# Side-chain choices for a minibinder against a DUF4326 protein

The target was a DUF4326 domain-containing protein. Its binding site consisted mostly of loops, where positively charged side chains sat alongside nonpolar ones.

Target sequence: MSERVQLRRARGWRKPEHTIIVSRPSRWGNPYPVRVYGRNQALRLYAEHLRQHPHVCSAIREELAGRNLACWCRLDEPCHADLLLCVARGIPLDALLDKPGEDEV

Starting minibinder, 77 residues: NPHESPKERAFRRVKKAIKEVNKRYGTNYTPQDFIDALKKLDPEDYENAIDMLGDPDSSDEEIIKSVAWLIEKYANQ

Backbone model:
Amino acid sequence: MSERVQLRRARGWRKPEHTIIVSRPSRWGNPYPVRVYGRNQALRLYAEHLRQHPHVCSAIREELAGRNLACWCRLDEPCHADLLLCVARGIPLDALLDKPGEDEV
Amino acid sequence: NPHESPKERAFRRVKKAIKEVNKRYGTNYTPQDFIDALKKLDPEDYENAIDMLGDPDSSDEEIIKSVAWLIEKYANQ
């Protein structure tokens, strides 16, 4: 039902209905930019941010549940929108972060 | 307005949204506060903000919350 949408700037492309933009710089954007932290680290930091801020998770469930989430990320790449979808669906964030060895540095 | 650019639409909707933000949250933000917030964005974030705010499919509620968030995040240091 709800899924990721890749934003496009192509002429004639329109954002689907029931779709919320979650890319930076918006309330739903990842505060840890991929260009600064790299994709894996940006996602790990955002997941920890969500775990530490239950009120943000409540807002996600209230406002994003049932909505498609649009971002510039390619659909074949991990994106913070995946974390937002997990929270909106009530799926534990740990289901997306199954490689603890990557943070041994 | 068929001649309104996405950037022009964004700023028109932002001006209206600031009034609602101030009413809703008891603030006294101005369009200059929003401009100051935009100046703190790197070019990619700026372009993405204008795209979202100028998208005719963005709801008024989404615009209001985004404007409030951007000003709070960047204009207030």
């Amino acid at each position: 039902m709800s899924e990721r949408v890749q934003l496009r700037r192509a002429r004639g492309w329109r954002k689907p209905e029931h779709t919320i933009i979650v890319s930076r710089p918006s309330r739903w954007g990842n505060p840890y930019p991929v260009r600064v932290y790299g994709r894996n680290q940006a996602l790990r930091l955002y997941a920890e941010h969500l775990r530490q801020h239950p009120h943000v998770c409540s807002a996600i469930r209230e406002e994003l549940a049932g909505r498609n989430l649009a971002c510039w990320c390619r659909l074949d790449e991990p994106c913070h929108a995946d974390l937002l979808l997990c929270v909106a669906r009530g799926i534990p964030l740990d289901a997306l972060l199954d490689k603890p060895g990557e943070d041994e540095v | 307005n068929p001649h309104e650019s996405p950037k022009e639409r964004a700023f028109r909707r932002v001006k209206k949204a600031i009034k609602e933000v101030n009413k809703r949250y008891g603030t006294n933000y101005t369009p200059q506060d929003f401009i100051d917030a935009l100046k703190k964005l790197d070019p990619e974030d700026y372009e993405n903000a204008i795209d979202m705010l100028g998208d005719p499919d963005s709801s008024d509620e989404e615009i209001i919350k985004s404007v409030a968030w951007l000003i709070e995040k960047y204009a207030n240091q």

At the start, binder Leu41, Asp45, Ala49, Trp69 and Leu70 gathered around target Pro25, while binder Asp42, Asp45 and Asp51 formed salt bridges with target Arg35, Arg24 and Arg9, respectively. Every structure and binding outcome here was predicted by computer, and none was measured. Each candidate was built on the running best, initially this starting design.

## Helices 3 and 4 and the loop between them

When glutamate in place of Asp45 and glutamine in place of Trp69 were introduced, predicted binding was greatly weakened. Asp45, on helix 3, had paired with target Arg24, and Trp69, on helix 4, had lain across target Pro25, Ser26 and Arg27. No reliable binding arrangement emerged. Since glutamate kept the charge, the lost aromatic surface was a plausible cause, though the longer acid may also have fitted poorly.

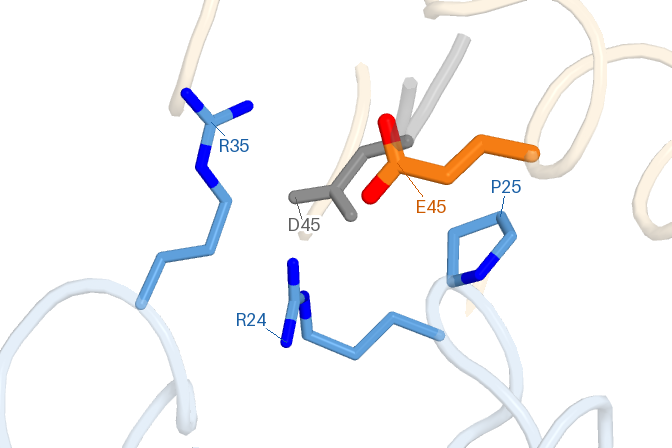
Glutamate (orange) in place of binder Asp45 (gray), with target Arg24, Pro25 and Arg35 in blue. In every panel, a dashed line is a polar contact in that particular model; the text counts only contacts that most of the models share.

For alanine in place of Ser58 with leucine in place of Ala75, the predicted result was a gain over the running best. Ser58, in a loop, had only grazed target Lys15, and neither new residue made a lasting target contact. Binder Lys65 now leaned against target Arg27, but the contacts did little to explain the gain. Both substitutions were carried forward.

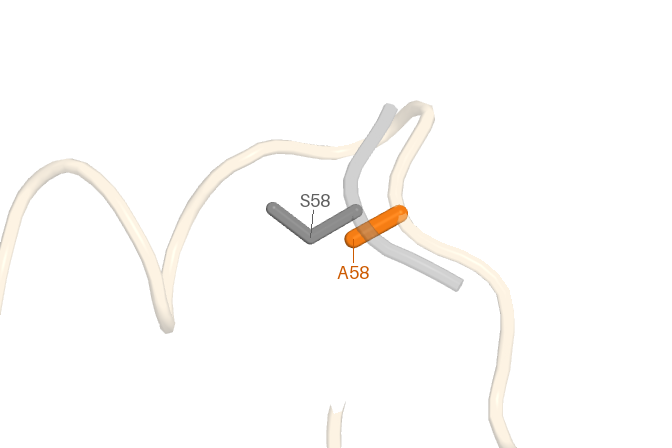
Alanine in place of binder Ser58, with no target residue near enough to be drawn.

Where methionine went in place of Asp45 and serine in place of Glu62, modelled affinity slipped. Methionine still rested against target Arg24 and Pro25 but could not form the salt bridge, and binder Asp42 also lost its bridge to target Arg35. Position 62 had no settled contact either way, so the missing charge at 45 seemed the likelier cause.

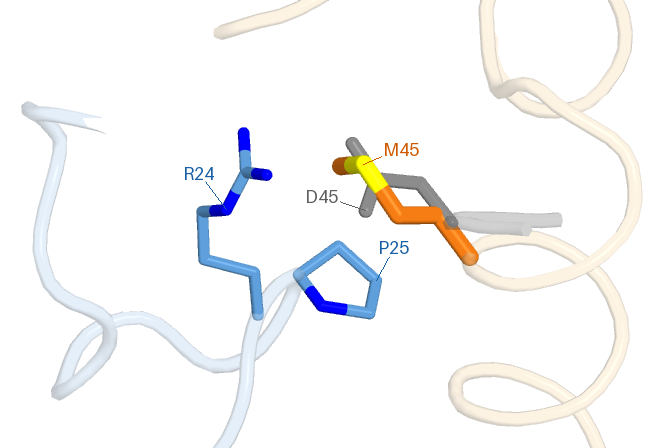
Methionine in place of binder Asp45, beside target Arg24 and Pro25.

Against the target, threonine in place of Asp51 and glutamine in place of Lys65 made for a worse predicted binder. Threonine touched target Trp72 but exchanged the salt bridge to target Arg9 for a hydrogen bond. Glutamine removed a positive charge near target Arg27, along with a bridge to target Glu63. The lost ion pairs apparently outweighed any relief from repulsion.

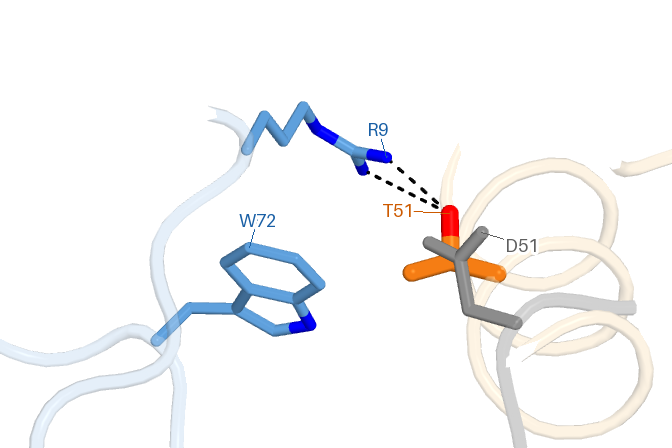
Threonine in place of binder Asp51, with target Arg9 and Trp72.

Computed for glutamate in place of Lys65 and glutamine in place of Trp69: much weaker binding. An acid might have complemented target Arg27, but it could also have repelled target Glu63, the lysine's former partner. The binder could not be placed with confidence, as in the earlier candidate that removed the tryptophan ring from the target's loop.

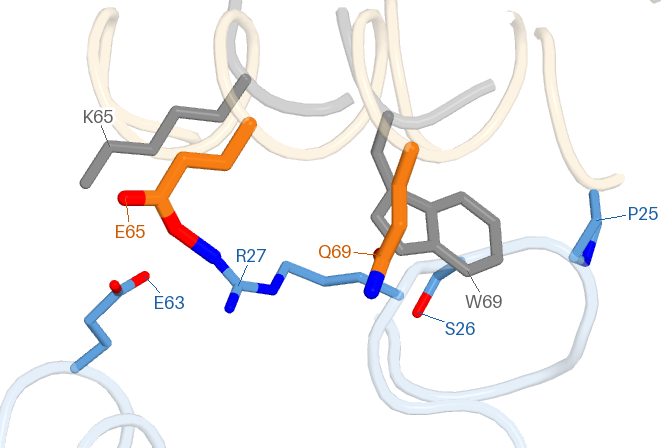
Glutamate in place of binder Lys65 and glutamine in place of Trp69, with target Pro25, Ser26, Arg27 and Glu63.

With glutamate in place of Asp51 and aspartate in place of Glu62, predicted binding was weakened. The longer acid at 51 only brushed target Arg9, losing the salt bridge. Asp62 paired with target Arg67 but also sat near the negative target Glu63. Both substitutions preserved charge, suggesting that reach mattered too.

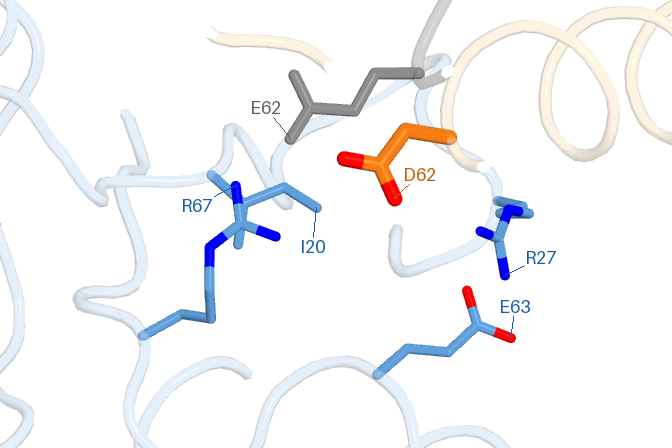
Aspartate in place of binder Glu62, with target Arg27, Glu63 and Arg67.

Binding was next modelled for phenylalanine in place of Asp45 and aspartate in place of Trp69, and the result was a large loss. The pair removed both the charge facing target Arg24 and the ring covering target Ser26 and Arg27. The complex was too uncertain for new contacts to be read.

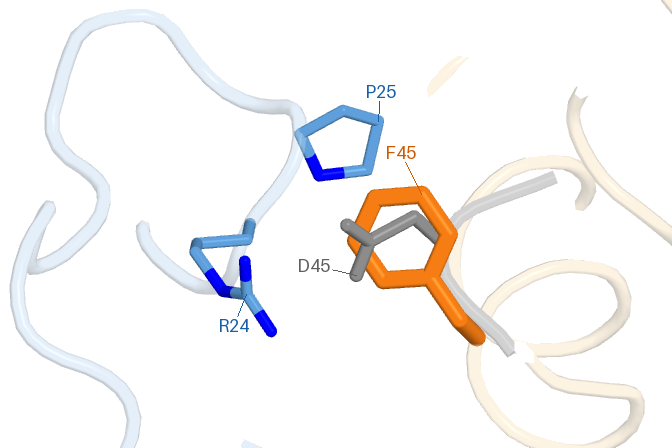
Phenylalanine in place of binder Asp45, with target Arg24 and Pro25.

Where aspartate stood in place of Asn48 and alanine in place of Gly54, expected affinity fell. Asn48 had hydrogen-bonded to target Arg9 and Trp72. Aspartate kept the Trp72 contacts and made a salt bridge to Arg9, while position 54 stayed out of the interface. However, binder Asp42 lost its bridge to target Arg35 and binder Leu70 left target Pro25, which may have outweighed the new pairings.

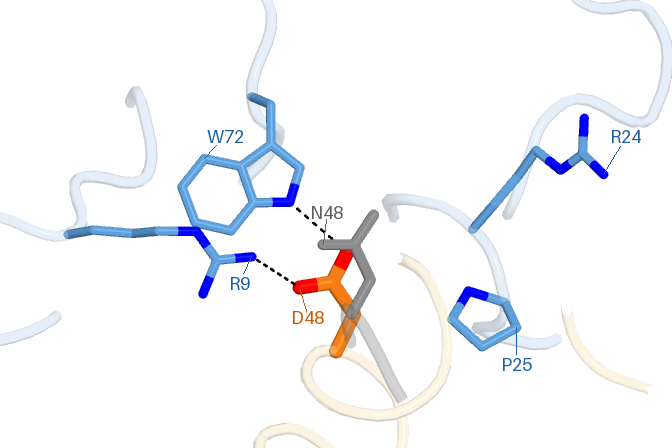
Aspartate in place of binder Asn48, with target Arg9, Arg24, Pro25 and Trp72.

## Around target Pro25 and its neighbours

Lysine in place of Thr27 and phenylalanine in place of Leu70 made for a far better predicted binder. Binder position 27, in a loop, had no stable target contact before or after. Phe70 met target Pro25 as leucine had, but the binder shifted: on helix 2, Phe34 and Leu38 closed onto that proline, and Leu41 moved from it to target Pro33. A fuller nonpolar enclosure of the proline ring probably explained the gain. This candidate became the running best.

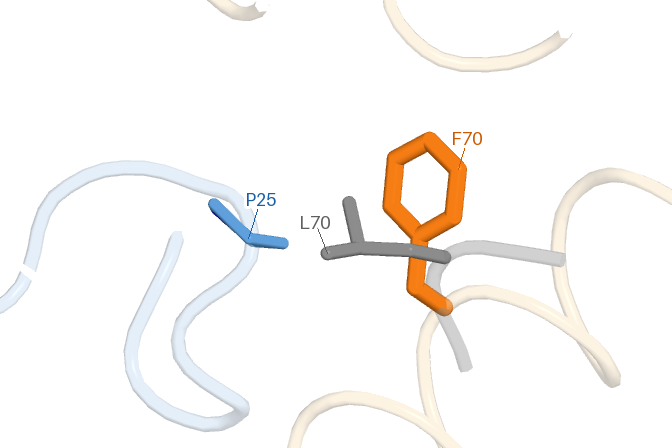
Phenylalanine in place of binder Leu70 beside target Pro25, with the old binder laid onto the new pose.

The calculation for tryptophan in place of Asp45 and tyrosine in place of Ser66 gave much weaker binding. Ser66 had nestled against target Ser26 and Arg27, hydrogen-bonding to the latter's backbone, and Asp45 had paired with target Arg24. No dependable complex was found, perhaps because the bulky rings crowded these close polar contacts.

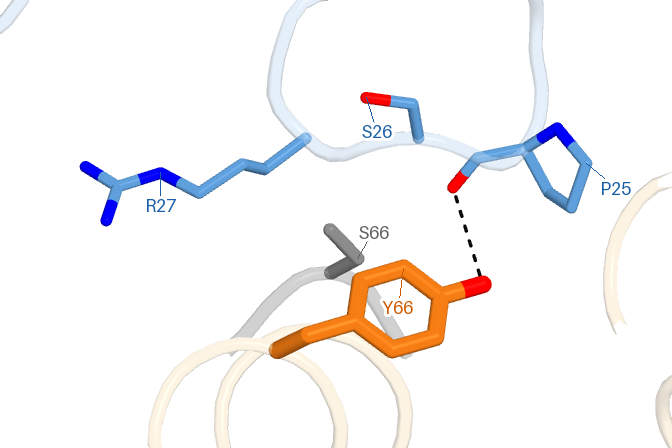
Tyrosine in place of binder Ser66, with target Pro25, Ser26 and Arg27.

When methionine in place of Lys40 and alanine in place of Met52 were introduced, predicted binding dropped sharply. Position 40 only skimmed target Arg35 in either form. Met52 had stretched across target Ile21, Pro25 and Ser26, whereas alanine hardly reached that surface and probably left a gap. Binder Leu38 also came away from target Pro25.

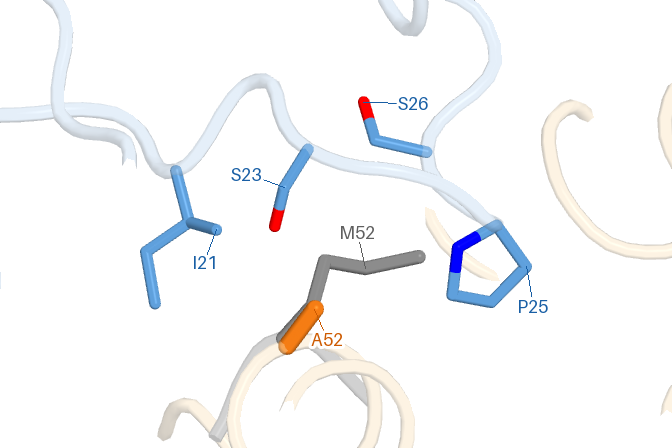
Alanine in place of binder Met52, with target Ile21, Ser23, Pro25 and Ser26.

For aspartate in place of Ser66 with leucine in place of Trp69, the computed result was a large loss. Aspartate kept the hydrogen bond to the target's Arg27 backbone. Leucine, smaller than tryptophan, still met Arg27 but no longer covered target Pro25 or Ser26. The binder shifted, drawing its Phe34 and Leu38 off the proline. Nonpolar character alone seemed insufficient at 69.

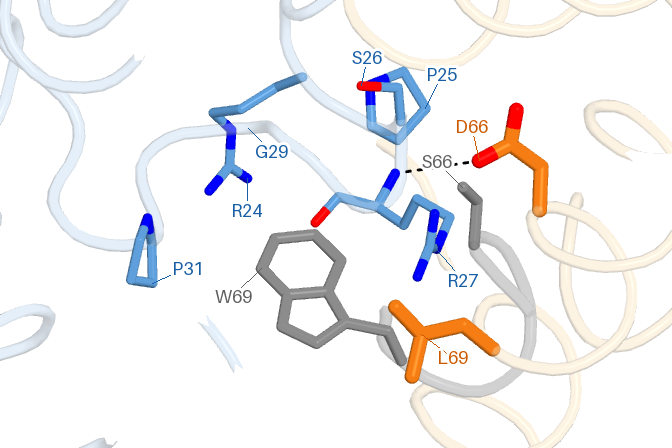
Leucine in place of binder Trp69 and aspartate in place of Ser66, with target Pro25, Ser26 and Arg27.

Where tryptophan went in place of both Leu41 and Asp42, modelled affinity declined. Leu41 had touched target Pro33 and hydrogen-bonded through its backbone to target Arg35, but Trp41 held no steady contact. Trp42 settled against target Arg24 and Pro25, giving up the salt bridge to Arg35. Binder Glu44 took over that pairing, apparently without making up for the losses.

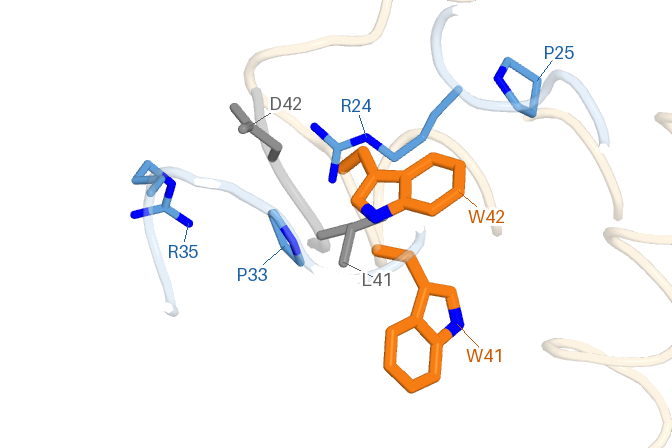
Tryptophans in place of binder Leu41 and Asp42, with target Arg24, Pro25, Pro33 and Arg35.

Aspartate in place of Asn48 and phenylalanine in place of Trp69 made for a worse binder in the prediction. Asp48 again formed a salt bridge with target Arg9. Phenylalanine retained contact with target Arg27 but lost Pro25 and Ser26, suggesting that tryptophan's broader ring system was needed to span this loop.

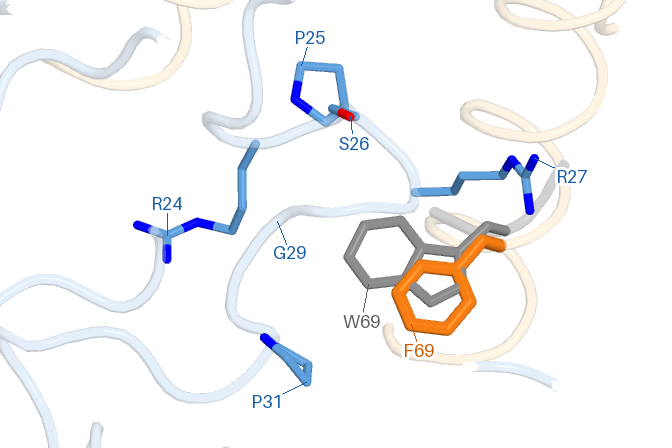
Phenylalanine in place of binder Trp69, with target Pro25, Ser26 and Arg27.

Computed for serine in place of Ala58 and leucine in place of Phe70, both returns to starting residues: much weaker binding. Position 58 stayed clear of the target. Leucine still touched target Pro25, but the binder shifted, its Phe34 and Leu38 withdrew, and its Leu41 returned to the proline. Because binder Lys27 was still present, this pointed to Phe70 as the main source of the earlier gain.

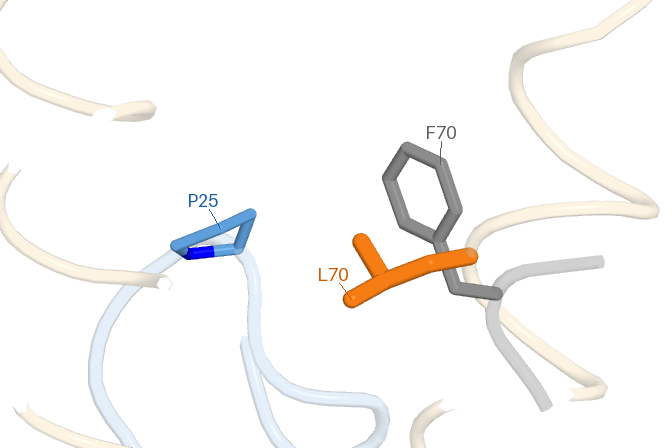
Leucine in place of binder Phe70 beside target Pro25, with the old binder laid onto the new pose.

## The flank at target Arg9, Ile21 and Trp72

With glutamate in place of Asn48 and aspartate in place of Lys65, predicted binding was greatly weakened. Glu48 stayed against target Trp72 but lost the hydrogen bond to target Arg9. Asp65 turned a repulsion with target Arg27 into a salt bridge, yet binder Leu38 and Leu41 lost their contacts with target Pro25 and Pro33, respectively. Loosening helix 2 may have cost more than the bridge supplied.

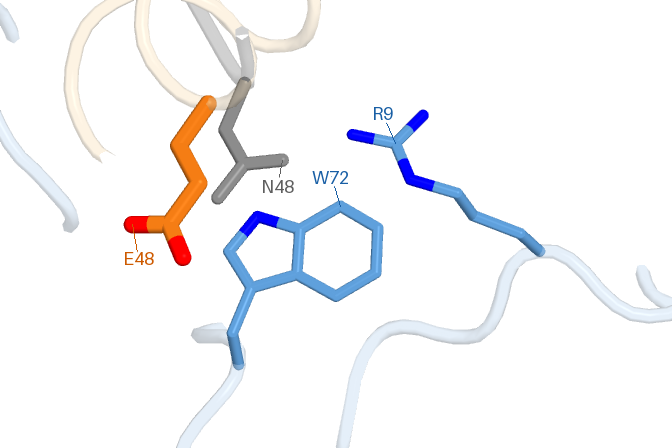
Glutamate in place of binder Asn48, with target Arg9 and Trp72.

Binding was modelled for serine in place of Asn48 and phenylalanine in place of Leu53, and the result fell far below the running best. Serine hydrogen-bonded to target Trp72 but no longer to Arg9. Phenylalanine lost the leucine's contact with target Pro25, and binder Phe34 and Leu38 left it too as the complex rearranged. The larger ring may not have fitted the pocket.

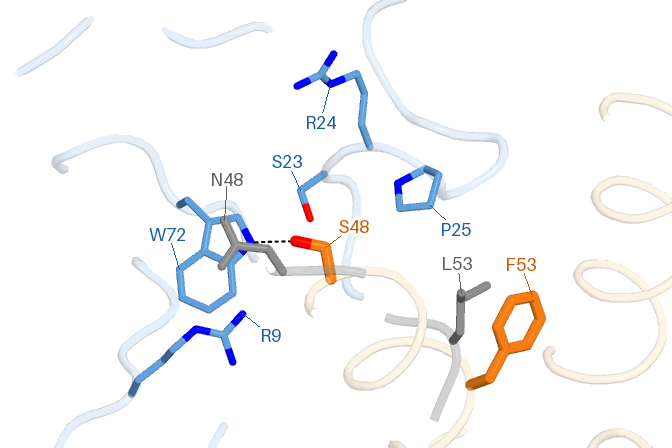
Serine in place of binder Asn48 and phenylalanine in place of Leu53, with target Arg9, Pro25 and Trp72.

Where lysine went in place of Leu38 and proline in place of Asp55, expected affinity fell steeply. Leu38 had lined the pocket for target Pro25, while Asp55 had paired with target Lys15 and touched target Ile21. No trustworthy placement remained. A charge in the nonpolar pocket, the lost ion pair or a stiffened loop could each have contributed.

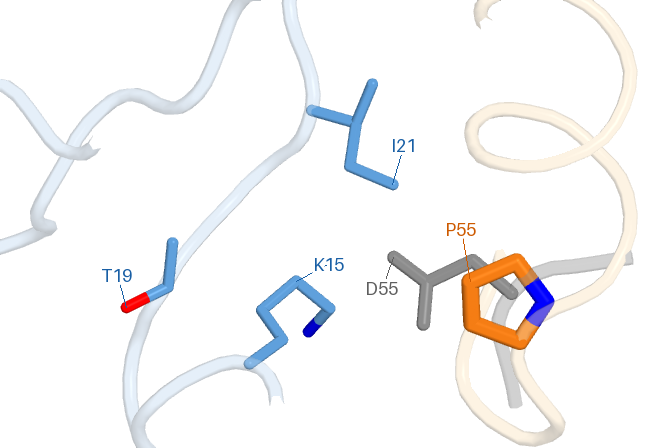
Proline in place of binder Asp55, with target Lys15, Thr19 and Ile21 and the variant laid onto the earlier design's pose.

Aspartate in place of Asn48 and glutamate in place of Met52 made for a far worse predicted binder. Asp48 paired with target Arg9. Glu52 stayed on target Ile21 and hydrogen-bonded to target Ser23 and Trp72, but gave up methionine's contacts with target Pro25 and Ser26. Binder Leu38 also left the proline. The new polar bonds probably could not repay the lost packing and the cost of taking an acid out of water.

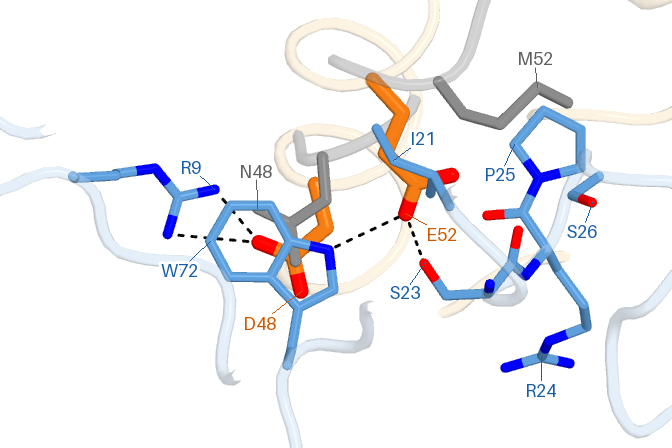
Glutamate in place of binder Met52 and aspartate in place of Asn48, with target Arg9, Ile21, Ser23, Pro25 and Trp72.

## The interface as a whole

The overall best carried lysine in place of Thr27, alanine in place of Ser58, phenylalanine in place of Leu70 and leucine in place of Ala75. It was predicted to bind far better than the start, with a confidently modelled interface.

Final sequence: NPHESPKERAFRRVKKAIKEVNKRYGKNYTPQDFIDALKKLDPEDYENAIDMLGDPDASDEEIIKSVAWFIEKYLNQ

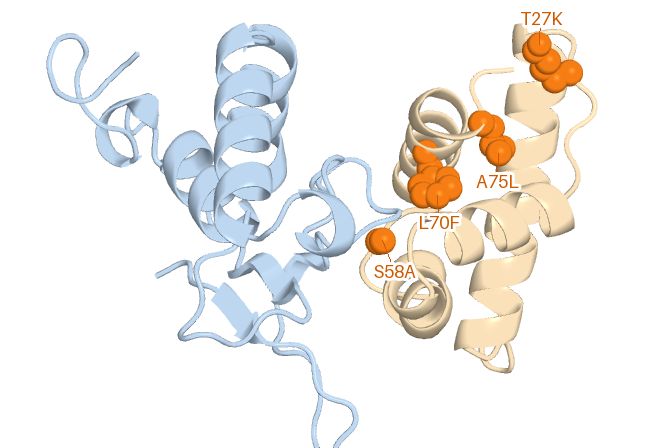
The final complex, with the target pale blue, the binder pale orange and side chains that differ from the start as orange spheres.

The predictions favored a nonpolar pocket around target Pro25, built from binder Phe34, Leu38, Ala49, Met52, Leu53 and Phe70. Beside it, they favored a broad tryptophan at binder position 69 and a small hydrogen-bonding serine at 66. At the rim, they preferred aspartates at 42, 45, 51 and 55, facing target Arg35, Arg24, Arg9 and Lys15, respectively, with a neutral asparagine at 48.

Substitutions always came in pairs, so these individual preferences remained inferences. The predictions argued against shrinking binder Trp69, Phe70 or Met52, putting charge into the pocket, or adding bulky rings at 41, 42, 45, 53 or 66. Even on this positive site, every candidate with an acid at 48 or 65 fared worse, so the favored approach was to preserve the packing around target Pro25 before adding salt bridges.